# Antibody substitutions against a death-on-curing family toxin

Our target is a type II toxin-antitoxin system death-on-curing family toxin from Paracoccaceae.

Target sequence: MILPDAATLRIFHDAQLKRFGGAPGLRDPGLLEAAVGRVHSALAYVEMDAVEAAAMLCHAVLKNHAFVDGNKRTAYGALVMVLAGNGLRLKAGDMEIADMILTAAGSQDGHDVIADWLRPRVDAR

Starting antibody Fv, with heavy (HC) and light (LC) chains each numbered sequentially: VH: EVQLVESGGGLVQPGGSLRLSCAASEFRIYIYIMSWVRQAPGKGLEWVSVISSSDSTNYADSVKGRFTISRDSSKNTLYLQMNSLRAEDTAVYYCARFRLFKGFAYWGQGTLVTVSS VL: DIQMTQPPSPLFASVGDRVTITCRASQSIGDLLAWYQQKPGKAPKLLIYKASNLQSGVPSRFSGSGSETEFTLTISSLQPDDFATYYCQQQYRGRYTFGQGTKVEIK

This is the structural model for those sequences.
């Protein structure tokens, strides 16, 4: 399983804010590390496919809310990085993606919401 | 509707070989973890093998070295190659799709393998 | 491999009874346990996942509890449709071993 690290997510976040705006800053570096660490820890105990890993990381970034701004954009970036790194490509429009992210951010079962949304929308690269 | 259809079962002599197929429809098999589970007549369920989305495999000790799980993404089909068959391999063989934390929510109908002289 | 132990079959019960089926793991599996129902000639049906979560479409009279090594499936008021065999299954580290099953039969 190929996953981005916290440093990669931070670089992505900073680039997104520079290009598209928003208040900069990482409120809690430990919360970002914890989001990435959650997926790594789970892989030690359970099998998951690349869609499930992407969904888990995306939801962890959303819930941990480590940045001042750009948490949703960074969570989406994390999702795409996991899919791409594991041979998959997301086929969806920007508005669909934004709606899914908003729904998942408000859900306790956000991992399942994201994974179920992804499966009909991914294919091989 | 998601469907899994097993085939290739039949009567085979001890020491023989058989290849089972599981055709998947309404989903792409290569993005899921897939498994074989068997049930001897009148007995309980026995997990046989699993293949990850990265083609990493795992086997029950009772079949390790004799059985090989594989898939063909272009045919959307899961396989179980069974070699050096024994009488205790007689069972209905199911293919099943795994979901993280949920286990096996989708199963095929099963295909019967009988190993007898 | 992690061994999963269920009580001996059959378990006799009457319609309306509260039925409890136990499952014990030979080592801790956290909450990585599923329960399945199976009727003769049919594939197993998932009832409970992650020890206590009810699968979609499963009646609310089914519930699961436990963690680590001791797990319980409960049917709060047995219905005629519930006479079947019940299996627990662990999902720890990519090995998916089942208990031997517990058949619930009419008393």
């Amino acid at each position: 399983m190929i996953l981005p690290d916290a440093a990669t997510l931070r670089i992505f976040h900073d680039a997104q804010l520079k290009r598209f705006g928003g208040a900069p800053g990482l409120r809690d570096p430990g919360l970002l590390e914890a989001a990435v660490g959650r997926v790594h820890s789970a892989l030690a105990y359970v099998e998951m496919d690349a869609v499930e890993a992407a969904a888990m990381l995306c939801h962890a970034v959303l819930k941990n809310h480590a940045f001042v701004d750009g948490n949703k954009r960074t969570a989406y970036g994390a999702l795409v990085m996991v899919l791409a790194g594991n041979g998959l490509r997301l086929k969806a429009g920007d508005m669909e993606i934004a709606d899914m992210i908003l729904t998942a951010a408000g859900s306790q079962d956000g991992h399942d919401v994201i994974a179920d949304w992804l499966r009909p929308r991914v294919d091989a690269r | 509707e998601v469907q899994l259809v097993e085939s290739g079962g039949g009567l085979v002599q001890p020491g023989g070989s058989l290849r089972l197929s599981c055709a998947a429809s309404e989903f792409r098999i290569y993005i899921y973890i897939m498994s074989w589970v068997r049930q001897a007549p009148g007995k309980g369920l026995e997990w046989v093998s699993v293949i990850s989305s990265s083609d990493s495999t795992n086997y029950a000790d009772s079949v390790k070295g004799r059985f090989t799980i594989s898939r063909d993404s272009s045919k959307n089909t899961l396989y179980l190659q069974m070699n050096s068959l024994r009488a205790e391999d007689t069972a209905v063989y199911y293919c099943a799709r795994f979901r993280l934390f949920k286990g096996f929510a989708y199963w095929g109908q099963g295909t019967l393998v009988t190993v007898s002289s | 491999d992690i061994q999963m132990t269920q009580p001996p079959s059959p378990l006799f019960a009457s319609v309306g009874d509260r039925v409890t089926i136990t499952c014990r793991a030979s080592q801790s599996i956290g909450d990585l346990l599923a329960w399945y129902q199976q009727k003769p000639g049919k594939a197993p049906k998932l009832l409970i996942y992650k020890a206590s979560n009810l699968q979609s479409g499963v009646p609310s009279r089914f519930s699961g509890s436990g963690s680590e090594t001791e797990f319980t499936l409960t049917i709060s008021s047995l219905q005629p449709d519930d006479f079947a065999t019940y299996y627990c299954q662990q999902q720890y580290r990519g090995r998916y071993t089942f208990g031997q099953g517990t058949k619930v039969e009419i008393k």

Every structure and outcome here comes from computation, and no affinity has been measured.

## 1. HC R28P

We begin with HC R28P, and predicted binding is reduced. In the parent, our best design so far, HC Arg28 only grazes the target's Val122 and Asp123, and proline makes no lasting contact. (Residues without HC or LC belong to the target.) Proline may cost a useful charge near Asp123, or constrain the CDR-H1 backbone.

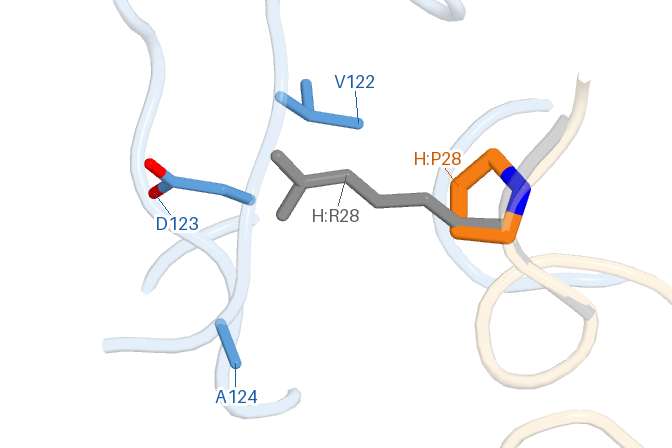
HC R28P near Val122, Asp123 and Ala124, with the old side chain gray, the new one orange and target residues blue. Only one of the repeated predictions is pictured each time, with dashes for its possible hydrogen bonds; a bond that most other predictions lack is treated as absent in the text.

## 2. HC I33K, HC L100F, LC Y92L, LC G94D

Combine HC I33K and L100F with LC Y92L and G94D, and predicted affinity falls sharply. The model cannot place this mutant reliably, so we have only the parent's contacts. HC Ile33 rests against Glu47, Met48 and Asp49, HC Leu100 against Val46, Met48, Glu52 and His111, and LC Tyr92 against Tyr45. Reshaping them together may spoil the fit, while LC Asp94 could repel Glu47.

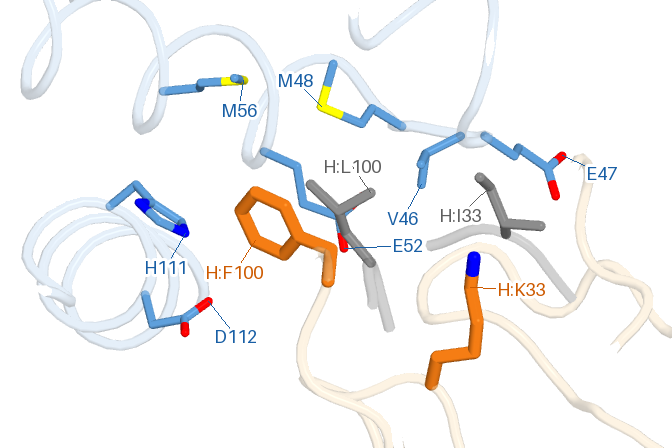
HC L100F and I33K, with Val46, Glu47, Met48, Glu52 and His111.

## 3. HC I31L, HC R99Y, LC L32T, LC Y96F

With HC I31L and R99Y plus LC L32T and Y96F, the antibody is far less likely to bind, by the model. Its placement is again uncertain. Tyrosine cannot reproduce the salt bridge from HC Arg99 to Asp116. The substitutions also alter HC Ile31, which lies against Leu88, Arg119 and Val122, and LC Leu32, which meets Val46. We cannot separate their effects.

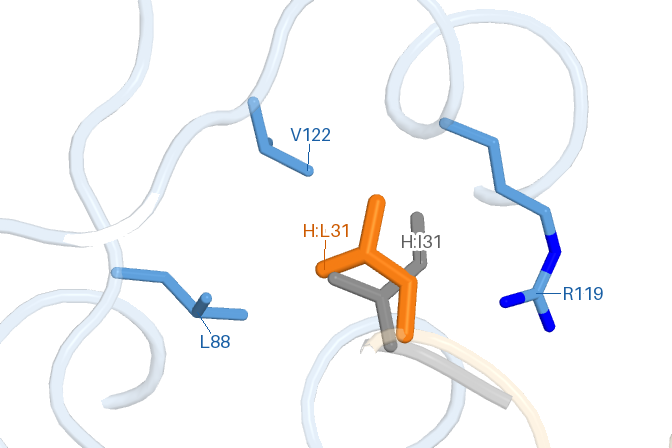
HC I31L, with Leu88, Arg119 and Val122.

## 4. HC S52G

HC S52G leaves predicted binding essentially unchanged. In CDR-H2, a faint contact from HC Ser52 to Glu47 disappears, while HC Ser53 gains a hydrogen bond to the Ala50 backbone. The serine removed seems to contribute little, and we keep the parent.

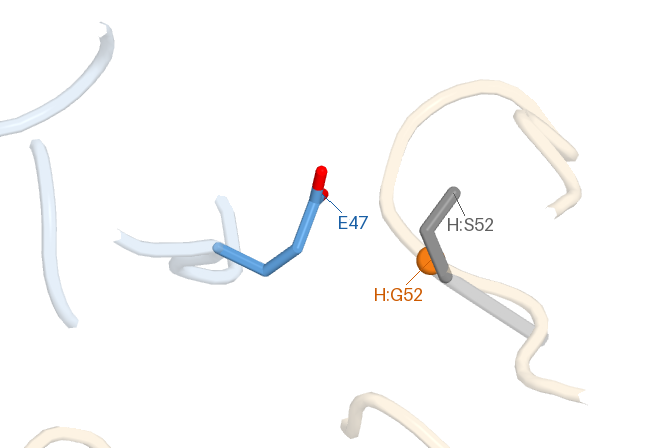
HC S52G, with Glu47.

## 5. HC S52T, HC L100I, LC G94D, LC Y96D

Next come HC S52T and L100I with LC G94D and Y96D. Predicted binding is greatly reduced, and no dependable complex emerges. LC Gly94 and LC Tyr96 both border Glu47 in the parent, so aspartates there plausibly bring repulsion. The branched HC Ile100 might also fit poorly.

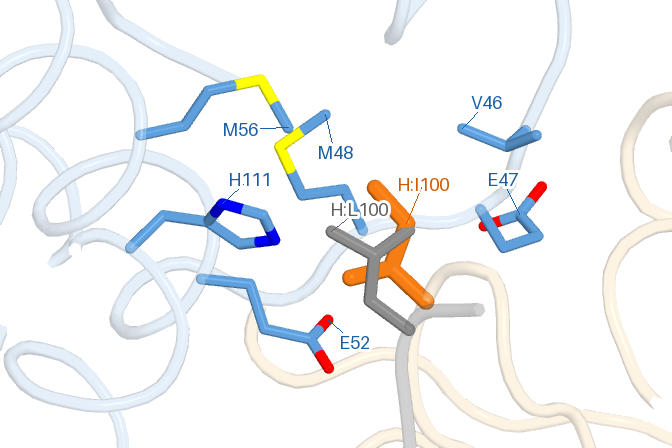
HC L100I, with Val46, Met48, Glu52 and His111.

## 6. HC R28Y, HC F101Y, LC R93E, LC G94L

For HC R28Y and F101Y with LC R93E and G94L, predicted affinity falls steeply. Without a trustworthy structure, we can only suggest causes. HC Phe101 contacts Met56, a nonpolar partner that may not welcome a hydroxyl. LC Arg93 hydrogen-bonds to the backbone of Ala44 and Tyr45, and glutamate reverses its charge near an already acidic loop.

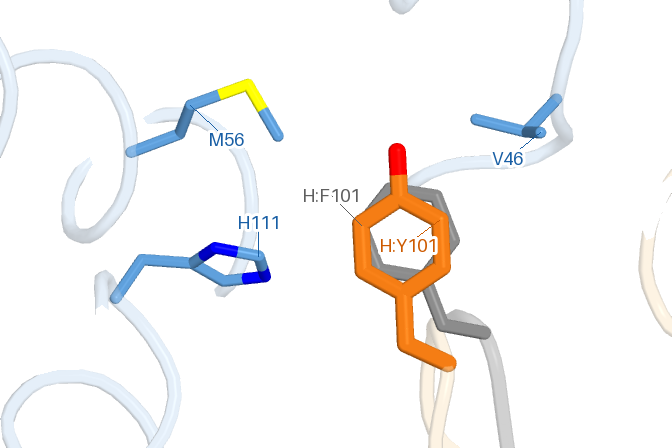
HC F101Y, with Val46, Met56 and His111.

## 7. HC Y32V, HC S53N

The mutant carrying HC Y32V and S53N is less likely to bind, by the model. The ring of HC Tyr32 lies against Arg119, which the shorter valine hardly reaches. HC Asn53 settles against Asp49, and HC Ile31 gains Val51 but loses its backbone hydrogen bond to Arg119. HC Arg97 also ends up near that like-charged residue. Poorer accommodation of Arg119 is one plausible explanation.

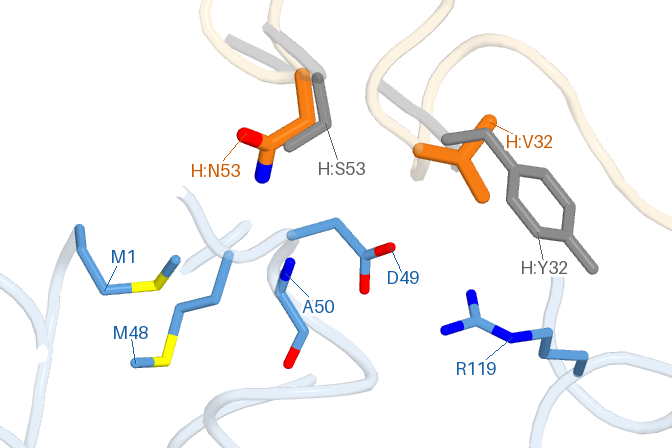
HC S53N and Y32V, with Asp49, Ala50 and Arg119.

## 8. HC L100A

Now take HC L100A alone, in CDR-H3. Predicted binding is improved, and this mutant becomes the parent. Alanine keeps the Met48 contact and the backbone hydrogen bond to Glu52, but gives up leucine's packing with Val46, Glu52 and His111. HC Ile31 also loses its hydrogen bond to Arg119.

These losses do not explain a gain. Perhaps a small side chain lets the loop sit more comfortably, which would fit the earlier phenylalanine and isoleucine results, although neither came alone.

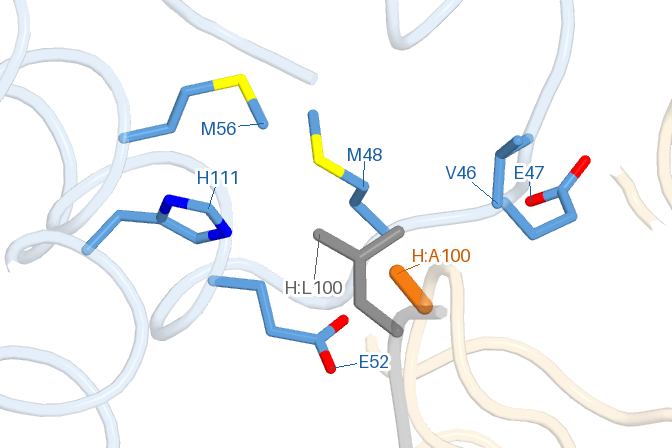
HC L100A, with Val46, Met48, Glu52 and His111.

## 9. HC S54M, HC N58R, LC R93N, LC G94K

When we add HC S54M and N58R with LC R93N and G94K, predicted affinity rises, and all are carried forward. Where the old residues had no stable partners, HC Met54 reaches Asn86 and HC Arg58 forms a salt bridge with Glu47.

In CDR-L3, LC Asn93 gives up arginine's hydrogen bonds, and LC Leu32 loses contact with Tyr45. But LC Lys94 extends along Ala44, Val46 and Glu47, hydrogen-bonding to the backbone of Leu43 and Tyr45. Long, positive side chains seem to suit this acidic loop, though the credit belongs to the group.

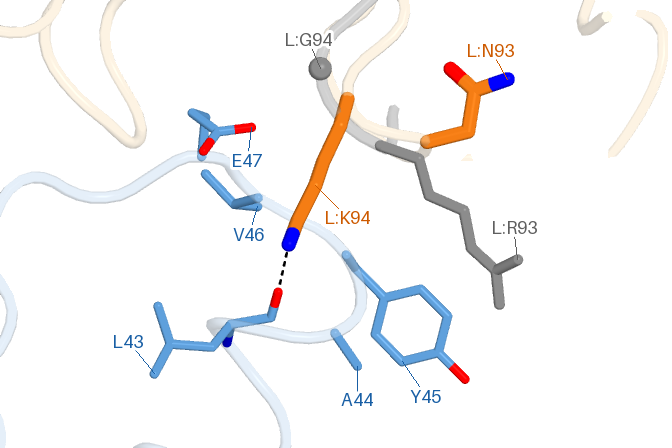
LC G94K and R93N, with the stretch from Leu43 to Glu47.

## 10. HC Y30R, HC R58Q, HC R99K, LC Y96F

Predicted binding is reduced by HC Y30R, R58Q and R99K together with LC Y96F. HC Gln58 loses the Glu47 salt bridge, and HC Lys99 pairs only with Asp116, whereas arginine also engages Glu52. HC Arg30 merely skims Leu88 and Ala124, where tyrosine sits closely. LC Phe96 gains contact with Glu47, but the lost charge pairs may matter more.

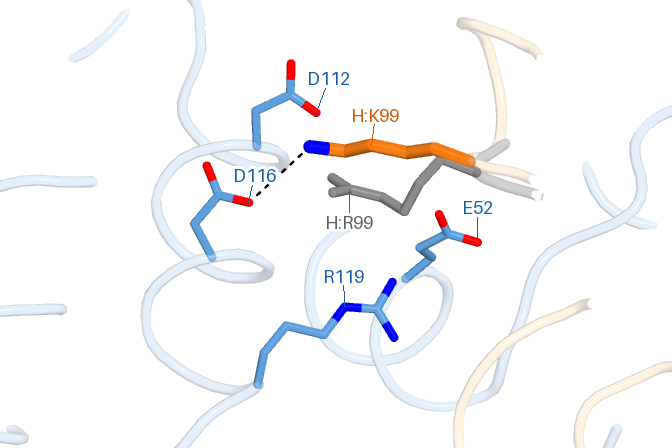
HC R99K, with Glu52, Asp116 and Arg119.

## 11. HC Y30I, HC S56R

HC Y30I with S56R makes the antibody more likely to bind, by the model, and gives us a new parent. The contacts offer little explanation. HC Ile30 trades tyrosine's packing with Leu88 and Ala124 for a light touch on Asp123 and Ala124. HC Arg56 just brushes Met1, and HC Phe98 loses Glu47. Extra positive charge may help, and the tyrosine appears dispensable.

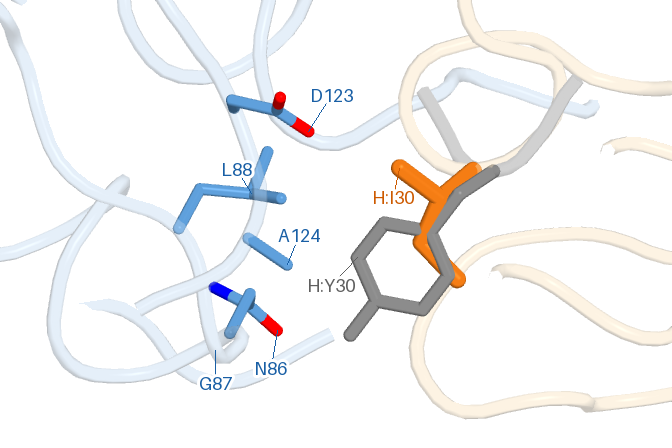
HC Y30I, with Leu88, Asp123 and Ala124.

## 12. HC R58N, LC K94I

With HC R58N and LC K94I, predicted affinity falls. HC Arg58 has only a marginal contact with Glu47 in this parent, and asparagine has no steady one. LC Ile94 keeps Glu47 but loses lysine's contacts with Tyr45 and Val46 and its hydrogen bond to the Leu43 backbone. HC Arg56 picks up a Glu47 salt bridge, apparently too little to compensate.

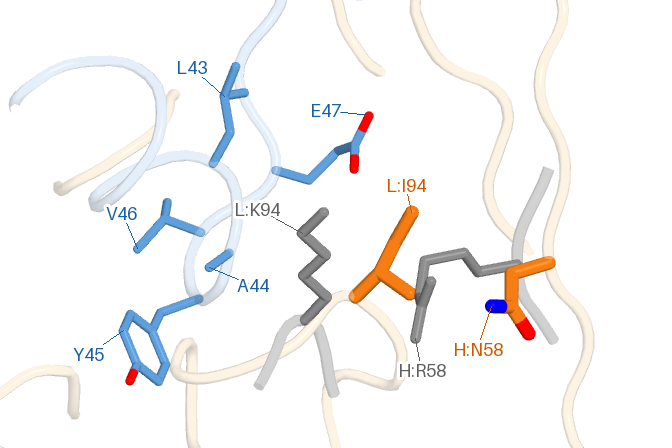
LC K94I and HC R58N, with the stretch from Leu43 to Glu47.

## 13. HC R99S, HC F101L

Pair HC R99S with F101L, and predicted binding is reduced. Serine cannot make arginine's salt bridges to Glu52 and Asp116. HC Leu101 leaves phenylalanine's hydrophobic partners, Val46, Met48 and Met56, for Glu52, His111 and Asp112. Elsewhere, HC Arg28 loses the salt bridge it makes with Asp123 in this parent. Any of these losses could contribute.

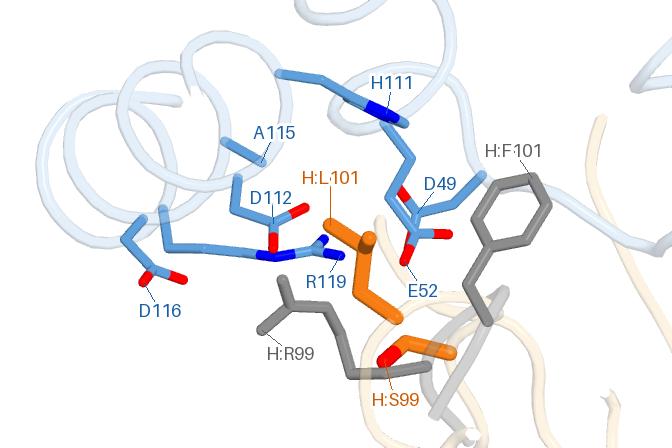
HC F101L and R99S, with Glu52, His111, Asp112 and Asp116.

## 14. HC I33V, HC S52G

After HC I33V and S52G, predicted binding is about the same, so the parent stays. HC Val33 retains Glu47 and Asp49 but misses Met48. Hydrogen bonds from HC Ser52 to Glu47 and from HC Ser53 to the Ala50 backbone disappear, which suggests that neither is essential.

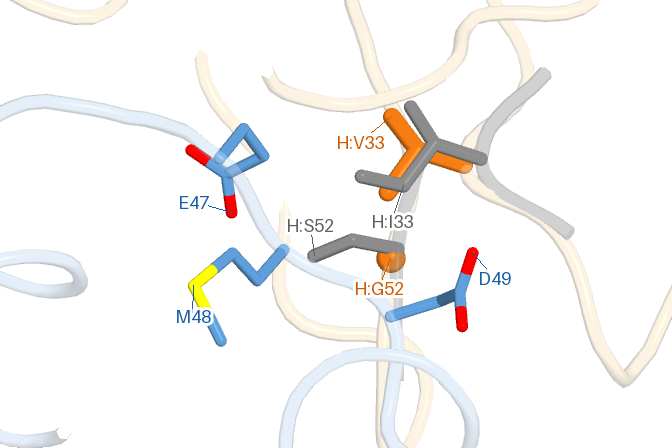
HC I33V and S52G, with Glu47, Met48 and Asp49.

## 15. HC R28K, HC Y32R, HC R99T, LC N93I

HC R28K, Y32R and R99T with LC N93I make the mutant much less likely to bind, by the model. HC Lys28 preserves the Asp123 salt bridge, and LC Ile93 keeps the backbone hydrogen bond to Tyr45. HC Thr99, however, loses the bridges to Glu52 and Asp116, and HC Ile31 comes away from Arg119 and Val122. New salt bridges, from HC Arg32 to Asp49 and HC Lys102 to Asp116, do not seem to offset the disruption around Arg119.

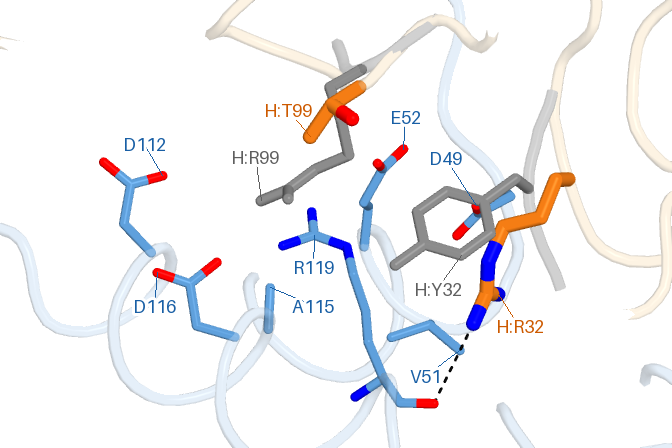
HC R99T and Y32R, with Asp49, Glu52, Asp116 and Arg119.

## What this target wants

Our best design is mutant 11, carrying HC Y30I, S54M, S56R, N58R and L100A with LC R93N and G94K. Its interface is modelled with confidence, and predicted binding is greatly improved over the start.

Final sequence: VH: EVQLVESGGGLVQPGGSLRLSCAASEFRIIIYIMSWVRQAPGKGLEWVSVISSMDRTRYADSVKGRFTISRDSSKNTLYLQMNSLRAEDTAVYYCARFRAFKGFAYWGQGTLVTVSS VL: DIQMTQPPSPLFASVGDRVTITCRASQSIGDLLAWYQQKPGKAPKLLIYKASNLQSGVPSRFSGSGSETEFTLTISSLQPDDFATYYCQQQYNKRYTFGQGTKVEIK

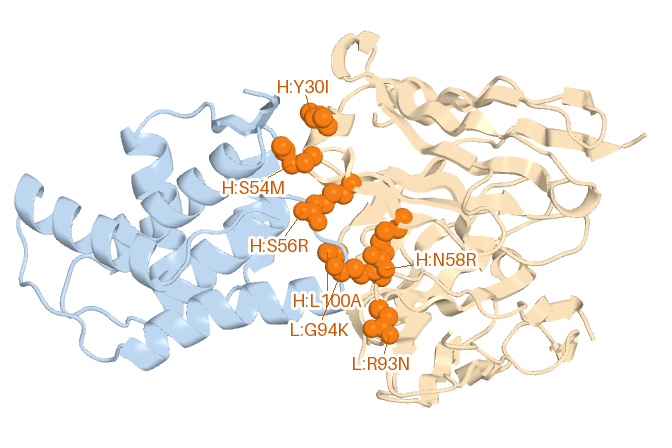
The final complex, with the target pale blue, the antibody pale orange and side chains that differ from the start as orange spheres.

The predictions favor positive side chains facing the target's acids: HC Arg99 at Glu52 and Asp116, HC Arg28 at Asp123, and LC Lys94 along the stretch from Leu43 to Glu47. They favor a small HC Ala100 beside an aromatic HC Phe101, which covers Val46, Met48 and Met56. HC Ile31 and HC Tyr32 hold Arg119, while LC Tyr92 and LC Leu32 meet Tyr45 and Val46. HC position 52 tolerates glycine, and HC position 33 accepts valine alongside it.

They disfavor proline at HC position 28 and, on weaker evidence from combined substitutions, acidic residues near Glu47 or the replacement of HC Tyr32, HC Arg99 or HC Phe101.